User: The target is thioredoxin from a Dehalococcoidia bacterium.

Target sequence: MEQGFQERSQASESVTYDLTLPEGQAAGGVTRVLTRNGKKLEVKVPDEIRSGQTLRLRNALKLTDGRDGDILVRVRIGDGSEGAVEAVTDSTFEAQVLKAPLPVLVDFWAPWCGPCRTLSPVVERLATVYGARVRFCKLNVDENPLASRKYQVMSVPTILLFKHGQIAGMSVGAVSEGELRTRIESVLSGK

Starting nanobody, numbered sequentially: QVQLQESGGGLVQPGGSLRLSCTASESIFRRKAMGWYRQISGKERELVARINSGSGSTDYSDSVKGRFTITRDNTKNTVYLQMNSLKRGDTAVYYCNADLGSGEYDIDIWGQGTQVTVSS

Predicted starting complex, target first:
Amino acid sequence: MEQGFQERSQASESVTYDLTLPEGQAAGGVTRVLTRNGKKLEVKVPDEIRSGQTLRLRNALKLTDGRDGDILVRVRIGDGSEGAVEAVTDSTFEAQVLKAPLPVLVDFWAPWCGPCRTLSPVVERLATVYGARVRFCKLNVDENPLASRKYQVMSVPTILLFKHGQIAGMSVGAVSEGELRTRIESVLSGK
Amino acid sequence: QVQLQESGGGLVQPGGSLRLSCTASESIFRRKAMGWYRQISGKERELVARINSGSGSTDYSDSVKGRFTITRDNTKNTVYLQMNSLKRGDTAVYYCNADLGSGEYDIDIWGQGTQVTVSS
């Protein structure tokens, strides 16, 4: 993680990084250097930016066909817990999901899963919207077979919503943002 | 953690109208420009409308010209998108956008999005 940057995804005309800043460093604005393909770019984070906001650096990415693309920088202030999708493992599942004080959305995914790549940006966007009321997690089923077996997750992507340590909702497949919003709102309004 | 607050999305029949609103902090609102992007399922986000903060000049994508109107209310730090004669192809998540400027390249940010669904 150089200067707080971590690459998260690359699309045909854009690349996305998470930028983690310590609490307090963002208060007066901050400049961080992103190094990509041997080239340095200064990223000026305005002091108005809050955790979970995404900066788009337009035309900052050189594409292989000679056109310019965009670099997206999702800013996380502090340890990055609010408004972010957290990795969860079989060993951390109880603490991160079952004993969480908030409802938890868990995205069961695998690196080989094409539809998972379609769903991932939707889940990340919803984490910025609902992050104060719902914890968002992702679990790699290849590396963490115990949780997927326990909850009988037979295909990816699968979304499970937990409330008070119990399943309160489920969505199988790469569903729309609207459908996920509806399921999240149902969990928040139930009981 | 959201500096742009959208509202006004929903379900509407073809030919109908909706008005989207986006409220920003004063410091964000008075930067270079405000506008709207949309993401139609399976596609990249695309510009819908933009209004320059200083001049008030507007820009629209070809697909919405004549049907959508962007306006701003400086006293409420709010931009509006009036969407008339809606078509099924307008179904998308609509994102408020703030162009912050900043020298060598433009930096902008988006809100969380509001769903607009046009269906019978």

Reply: All structures and binding effects here are model predictions, so experiments might show something different.

User: If the first step makes R31→P in the binder's CDR1, does binding suffer?

Reply: Yes, predicted binding suffers. Proline removes a positive charge and restricts the backbone, but neither version settles into a reliable position on the target, so contacts cannot explain the drop. The starting sequence remains the working design.

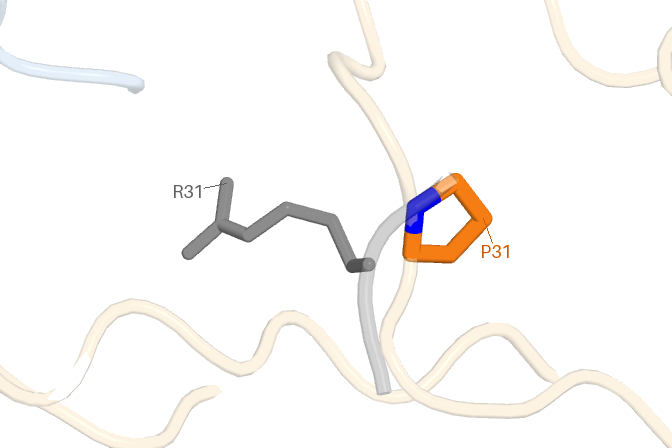
R31→P with no target residue nearby, in a scheme where old side chains are gray, new ones orange and target residues blue. Throughout, dashed lines are the polar contacts of just the one model drawn; the text follows the consensus of the predictions, so the two can differ.

User: Does a variant with R31→G in CDR1, R50→M in CDR2 and Y105→F in CDR3 hold on more tightly?

Reply: Seemingly not; its predicted grip loosens. The replacements remove two positive charges and a hydroxyl group, but the binding position is still uncertain, and none can be blamed individually. All are dropped.

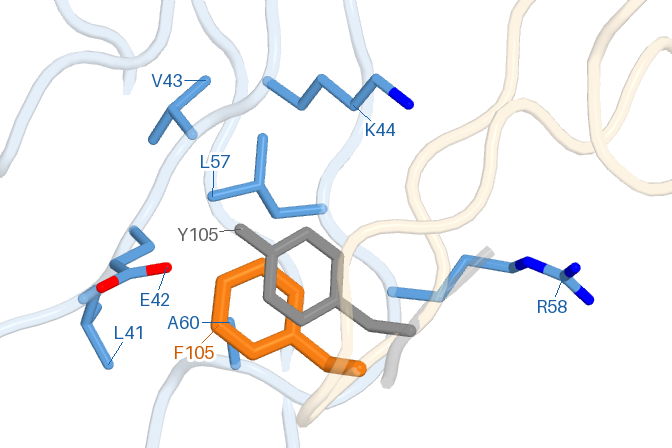
Y105→F near target V43, L57 and R58.

User: After I107→Q in CDR3, does the binder attach better?

Reply: No, it is predicted to attach about as before. A polar amide replaces a hydrophobic side chain, but with no dependable pose for either, this says little about the position. I107 stays.

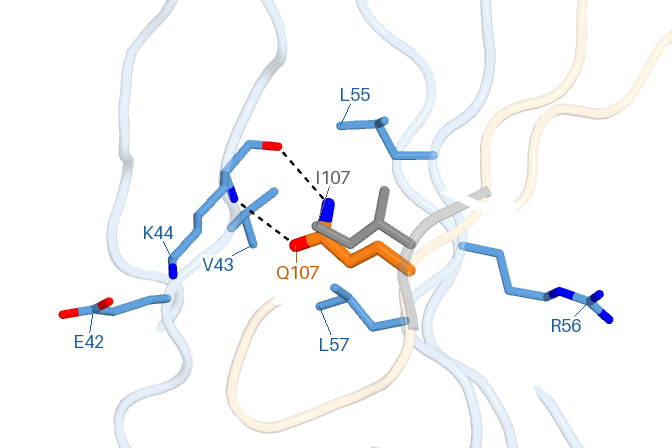
I107→Q near target L55, R56 and L57.

User: Good or bad for binding: Y105→K, D106→G and I109→L, all in CDR3?

Reply: Good, by prediction, and a well-defined pose now appears. Binder K105 rests against target N59, G106 hydrogen-bonds backbone to backbone with target R58, and L109 packs against target L55. CDR3 thus lies along a target strand, where glycine may allow a close approach and leucine offers a hydrophobic match. The credit cannot be divided, and all three enter the working design.

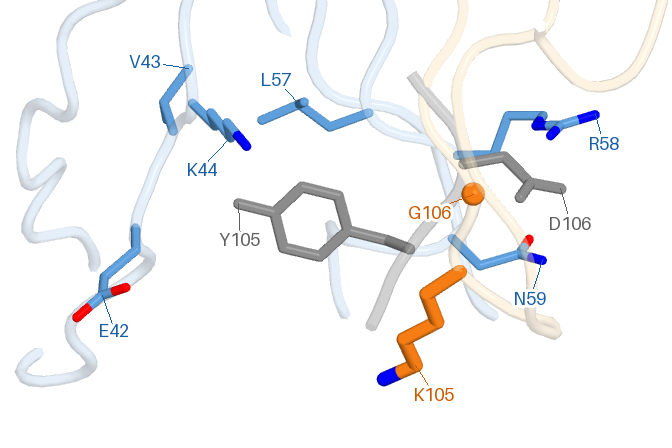
Y105→K and D106→G near target L57, R58 and N59.

User: If S102→G is made in CDR3, does binding suffer?

Reply: No, predicted binding actually improves. The serine has no lasting target contact, and the glycine only grazes target R58. However, the backbones of neighboring G101 and G103 gain hydrogen bonds to that arginine, and binder Q1 now leans on target E48. Glycine's flexibility probably helps the loop curl around R58. G102 is kept.

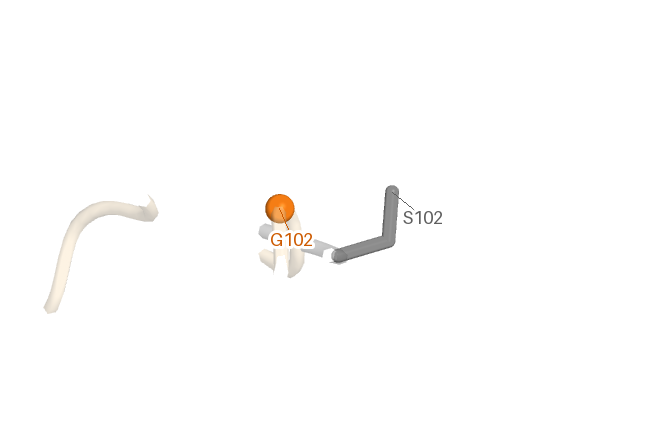
S102→G, with no target residue close enough to draw.

User: Does the G106→R, I107→S variant hold on more tightly?

Reply: Seemingly not; its predicted grip loosens drastically, and the pose becomes unreliable. In the working design, both positions hydrogen-bond through their backbones to target R58, and I107 packs against target L57. Arginine may crowd or repel R58, while serine gives up hydrophobic bulk. Either could be responsible, and neither is kept.

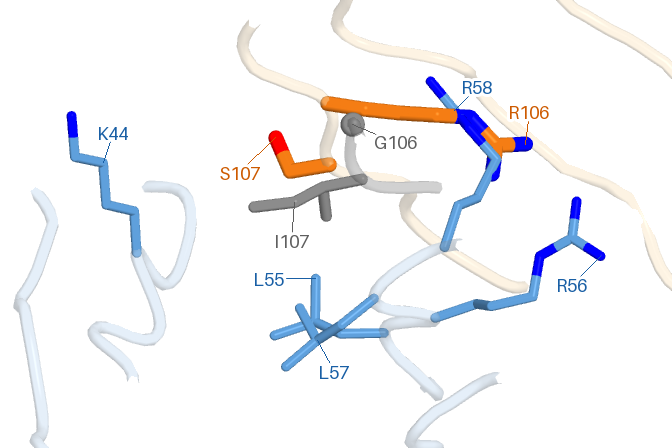
G106→R and I107→S, overlaid on the earlier pose near target R56, L57 and R58.

User: After G102→A and L109→T, does the binder attach better?

Reply: No, it is predicted to attach far less well, with no clear pose. Alanine may restrict the turn where G102 brushes target R58, and the smaller, more polar threonine may cover target L55 poorly compared with L109. This step cannot separate those effects, and both replacements are discarded.

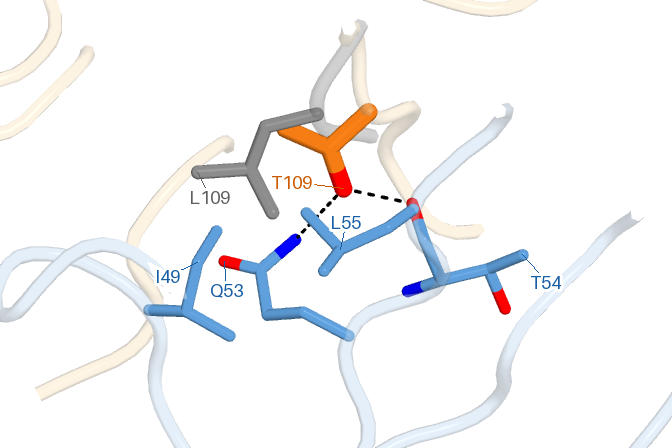
L109→T near target I49, Q53 and L55.

User: Good or bad for binding: D108→F in CDR3?

Reply: Very bad, in the prediction. Binder D108 forms salt bridges with target R56 and R58, and also packs against R56 and pairs with its backbone. With phenylalanine, no convincing pose remains. A bulky, neutral ring cannot balance the arginines' charge, which likely explains the loss. D108 stays.

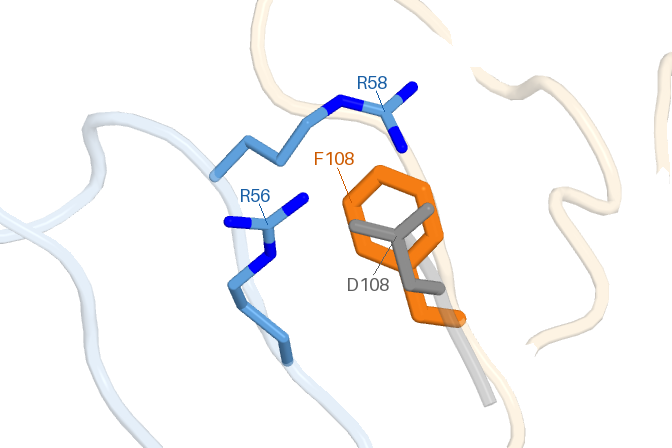
D108→F, overlaid on the earlier pose beside target R56 and R58.

User: If N52→R is made in CDR2, does binding suffer?

Reply: No, predicted binding holds steady. Neither side chain makes consistent contact with the target. Elsewhere, binder Q112 gains a hydrogen bond to target R133, without a clear benefit. The working design keeps N52.

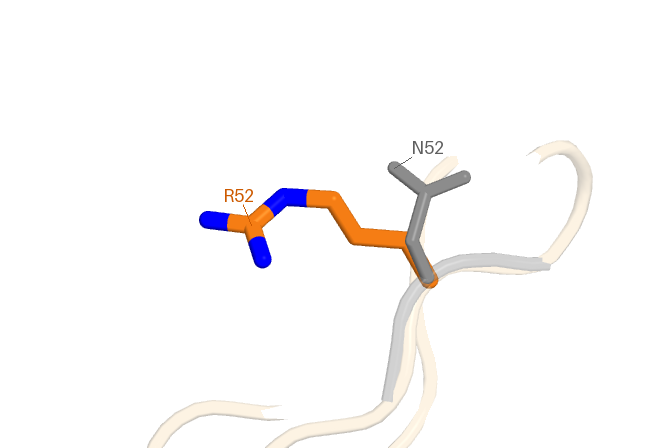
N52→R, with no target residue close enough to draw.

User: Does the K32→P variant, changed in CDR1, hold on more tightly?

Reply: Seemingly yes, as modelled, though neither residue stays in touch with the target. The new contacts are in the binder's framework: the L4 backbone and Q112 hydrogen-bond to target R50, and Q112 also reaches the backbone of target V129. Proline may stiffen CDR1 and shift how the binder sits, but the link is indirect. P32 is carried forward.

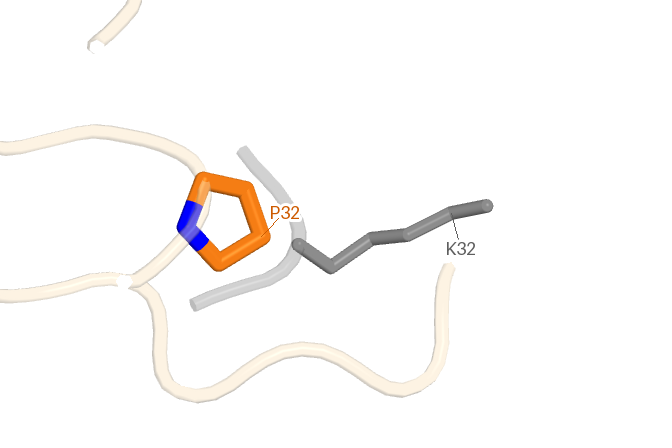
K32→P, with no target residue close enough to draw.

User: After G101→D and L109→D in CDR3, does the binder attach better?

Reply: No, it is expected to attach much less well, and its position becomes uncertain. Before the change, the G101 backbone hydrogen-bonds to target R58, and L109 packs against target Q53 and L55. Aspartate could distort the glycine-rich turn at 101 or put a charge against a hydrophobic surface at 109. Both replacements are set aside.

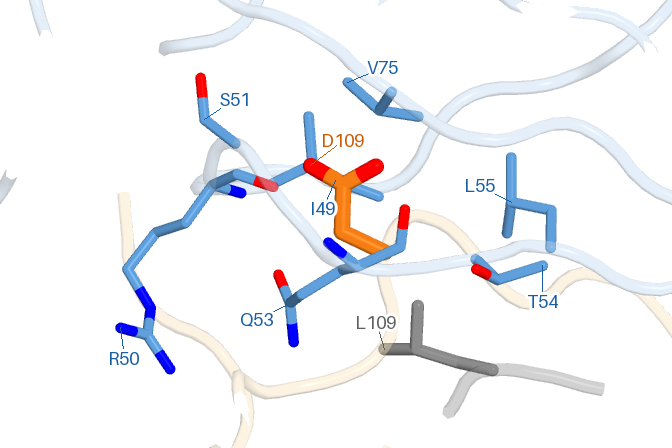
L109→D, overlaid on the earlier pose near target I49, Q53 and L55.

User: Good or bad for binding: G106→E and D108→K?

Reply: Very bad, as computed, with no stable pose left. Lysine puts a positive charge where D108 forms salt bridges with target R56 and R58, so repulsion is plausible. Glutamate adds bulk where G106 pairs with the R58 backbone, and its negative charge does not rescue the variant. The working design is unchanged.

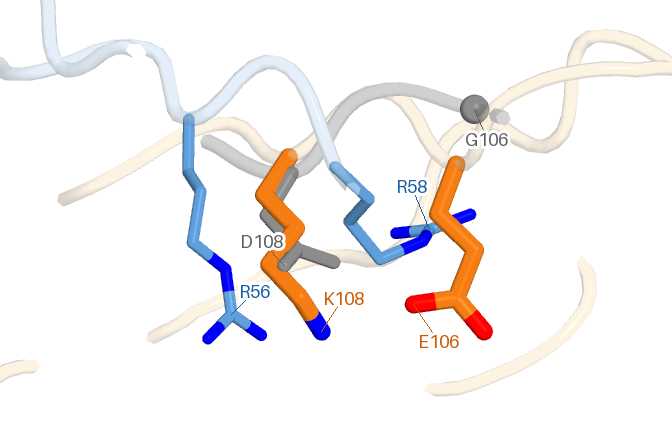
G106→E and D108→K, overlaid on the earlier pose beside target R56 and R58.

User: If G103→N is made in CDR3, does binding suffer?

Reply: Yes, predicted binding suffers badly. The G103 backbone hydrogen-bonds to target R58, whereas asparagine makes no lasting contact, and binder G101 loses its bond to R58 too. Binder Q3 switches from target Q53 to the I49 backbone, V93 leaves target R181, and Y37 comes to rest on target R56. A side chain here probably reshapes the turn and shifts the binder. G103 stays.

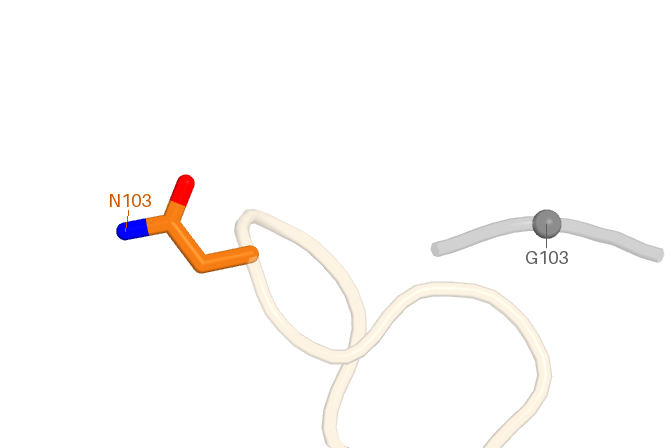
G103→N, with no target residue close enough to draw.

User: Does the L109→E variant hold on more tightly?

Reply: Seemingly not; its modelled grip weakens sharply, and the pose is no longer reliable. Leucine packs against target Q53 and L55, where a charged glutamate would likely shed water without finding a partner. This lone replacement suggests that position 109 could also have contributed to the losses with threonine and aspartate. L109 is retained.

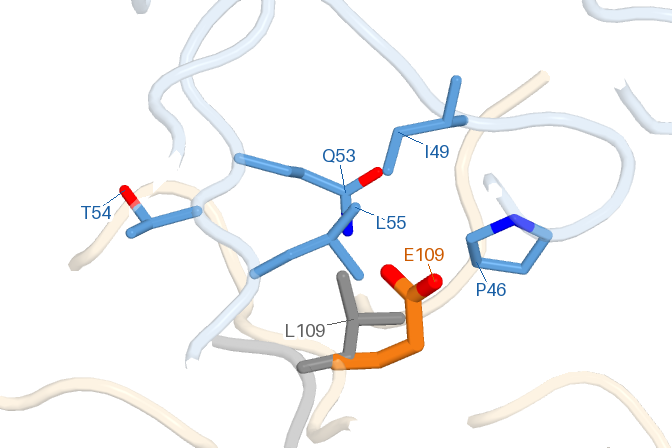
L109→E near target I49, Q53 and L55.

User: After R31→K in CDR1 and E104→Y in CDR3, does the binder attach better?

Reply: Yes, it is predicted to attach better. Position 31 has no steady target contact either way. Tyrosine keeps the backbone hydrogen bond that E104 makes to target N59, packs against N59 and D68, and hydrogen-bonds to D68, an acid that glutamate might repel. Binder W110 gains a backbone hydrogen bond to target Q53, while K105 loses touch with N59. The contacts point toward tyrosine, although it is never tried alone. Both replacements are kept.

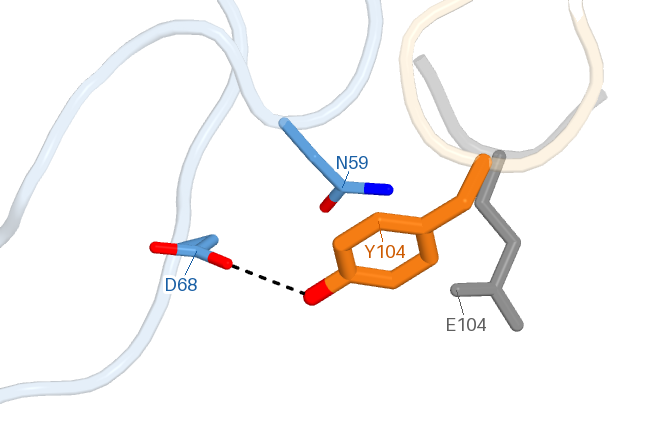
E104→Y beside target N59 and D68.

User: Which design is best overall?

Reply: The working design after that step, which has a well-defined interface and is predicted to bind far better than the start. It carries R31→K, K32→P, S102→G, E104→Y, Y105→K, D106→G and I109→L.

Final sequence: QVQLQESGGGLVQPGGSLRLSCTASESIFRKPAMGWYRQISGKERELVARINSGSGSTDYSDSVKGRFTITRDNTKNTVYLQMNSLKRGDTAVYYCNADLGGGYKGIDLWGQGTQVTVSS

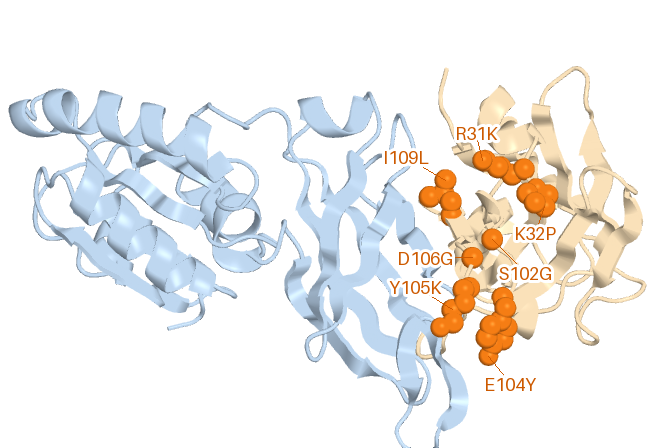
The final complex, with the target pale blue, the binder pale orange and side chains that differ from the start as orange spheres.

User: What does this target want from a binder?

Reply: The predictions favor a binder that pairs with the target strand from T54 to R58, through the backbones of G106, D108 and W110. Along that stretch, they favor an acid at 108 for target R56 and R58, with D99 also meeting R58. Hydrophobic side chains fit in between: I107 against target L57 and L109 against target L55. W110 packs against target T54, R56 and L72.

Before the strand, the predictions favor glycines at 101 to 103, letting the loop backbone engage R58, and probably tyrosine at 104 for target N59 and D68. Proline at 32 seems to help indirectly. In the binder's framework, Q3, L4, Q5 and Q112 contact the target's E48 to Q53 segment, while Y37 and R45 hydrogen-bond to target R56 and T54, though these positions are never varied.

The clearest things to avoid, by prediction, are losing the acid at 108, placing one at 109, and adding a side chain at 103. Side chains at 101 and 106 and a small polar residue at 107 also look unfavorable, but that evidence comes only from combined replacements.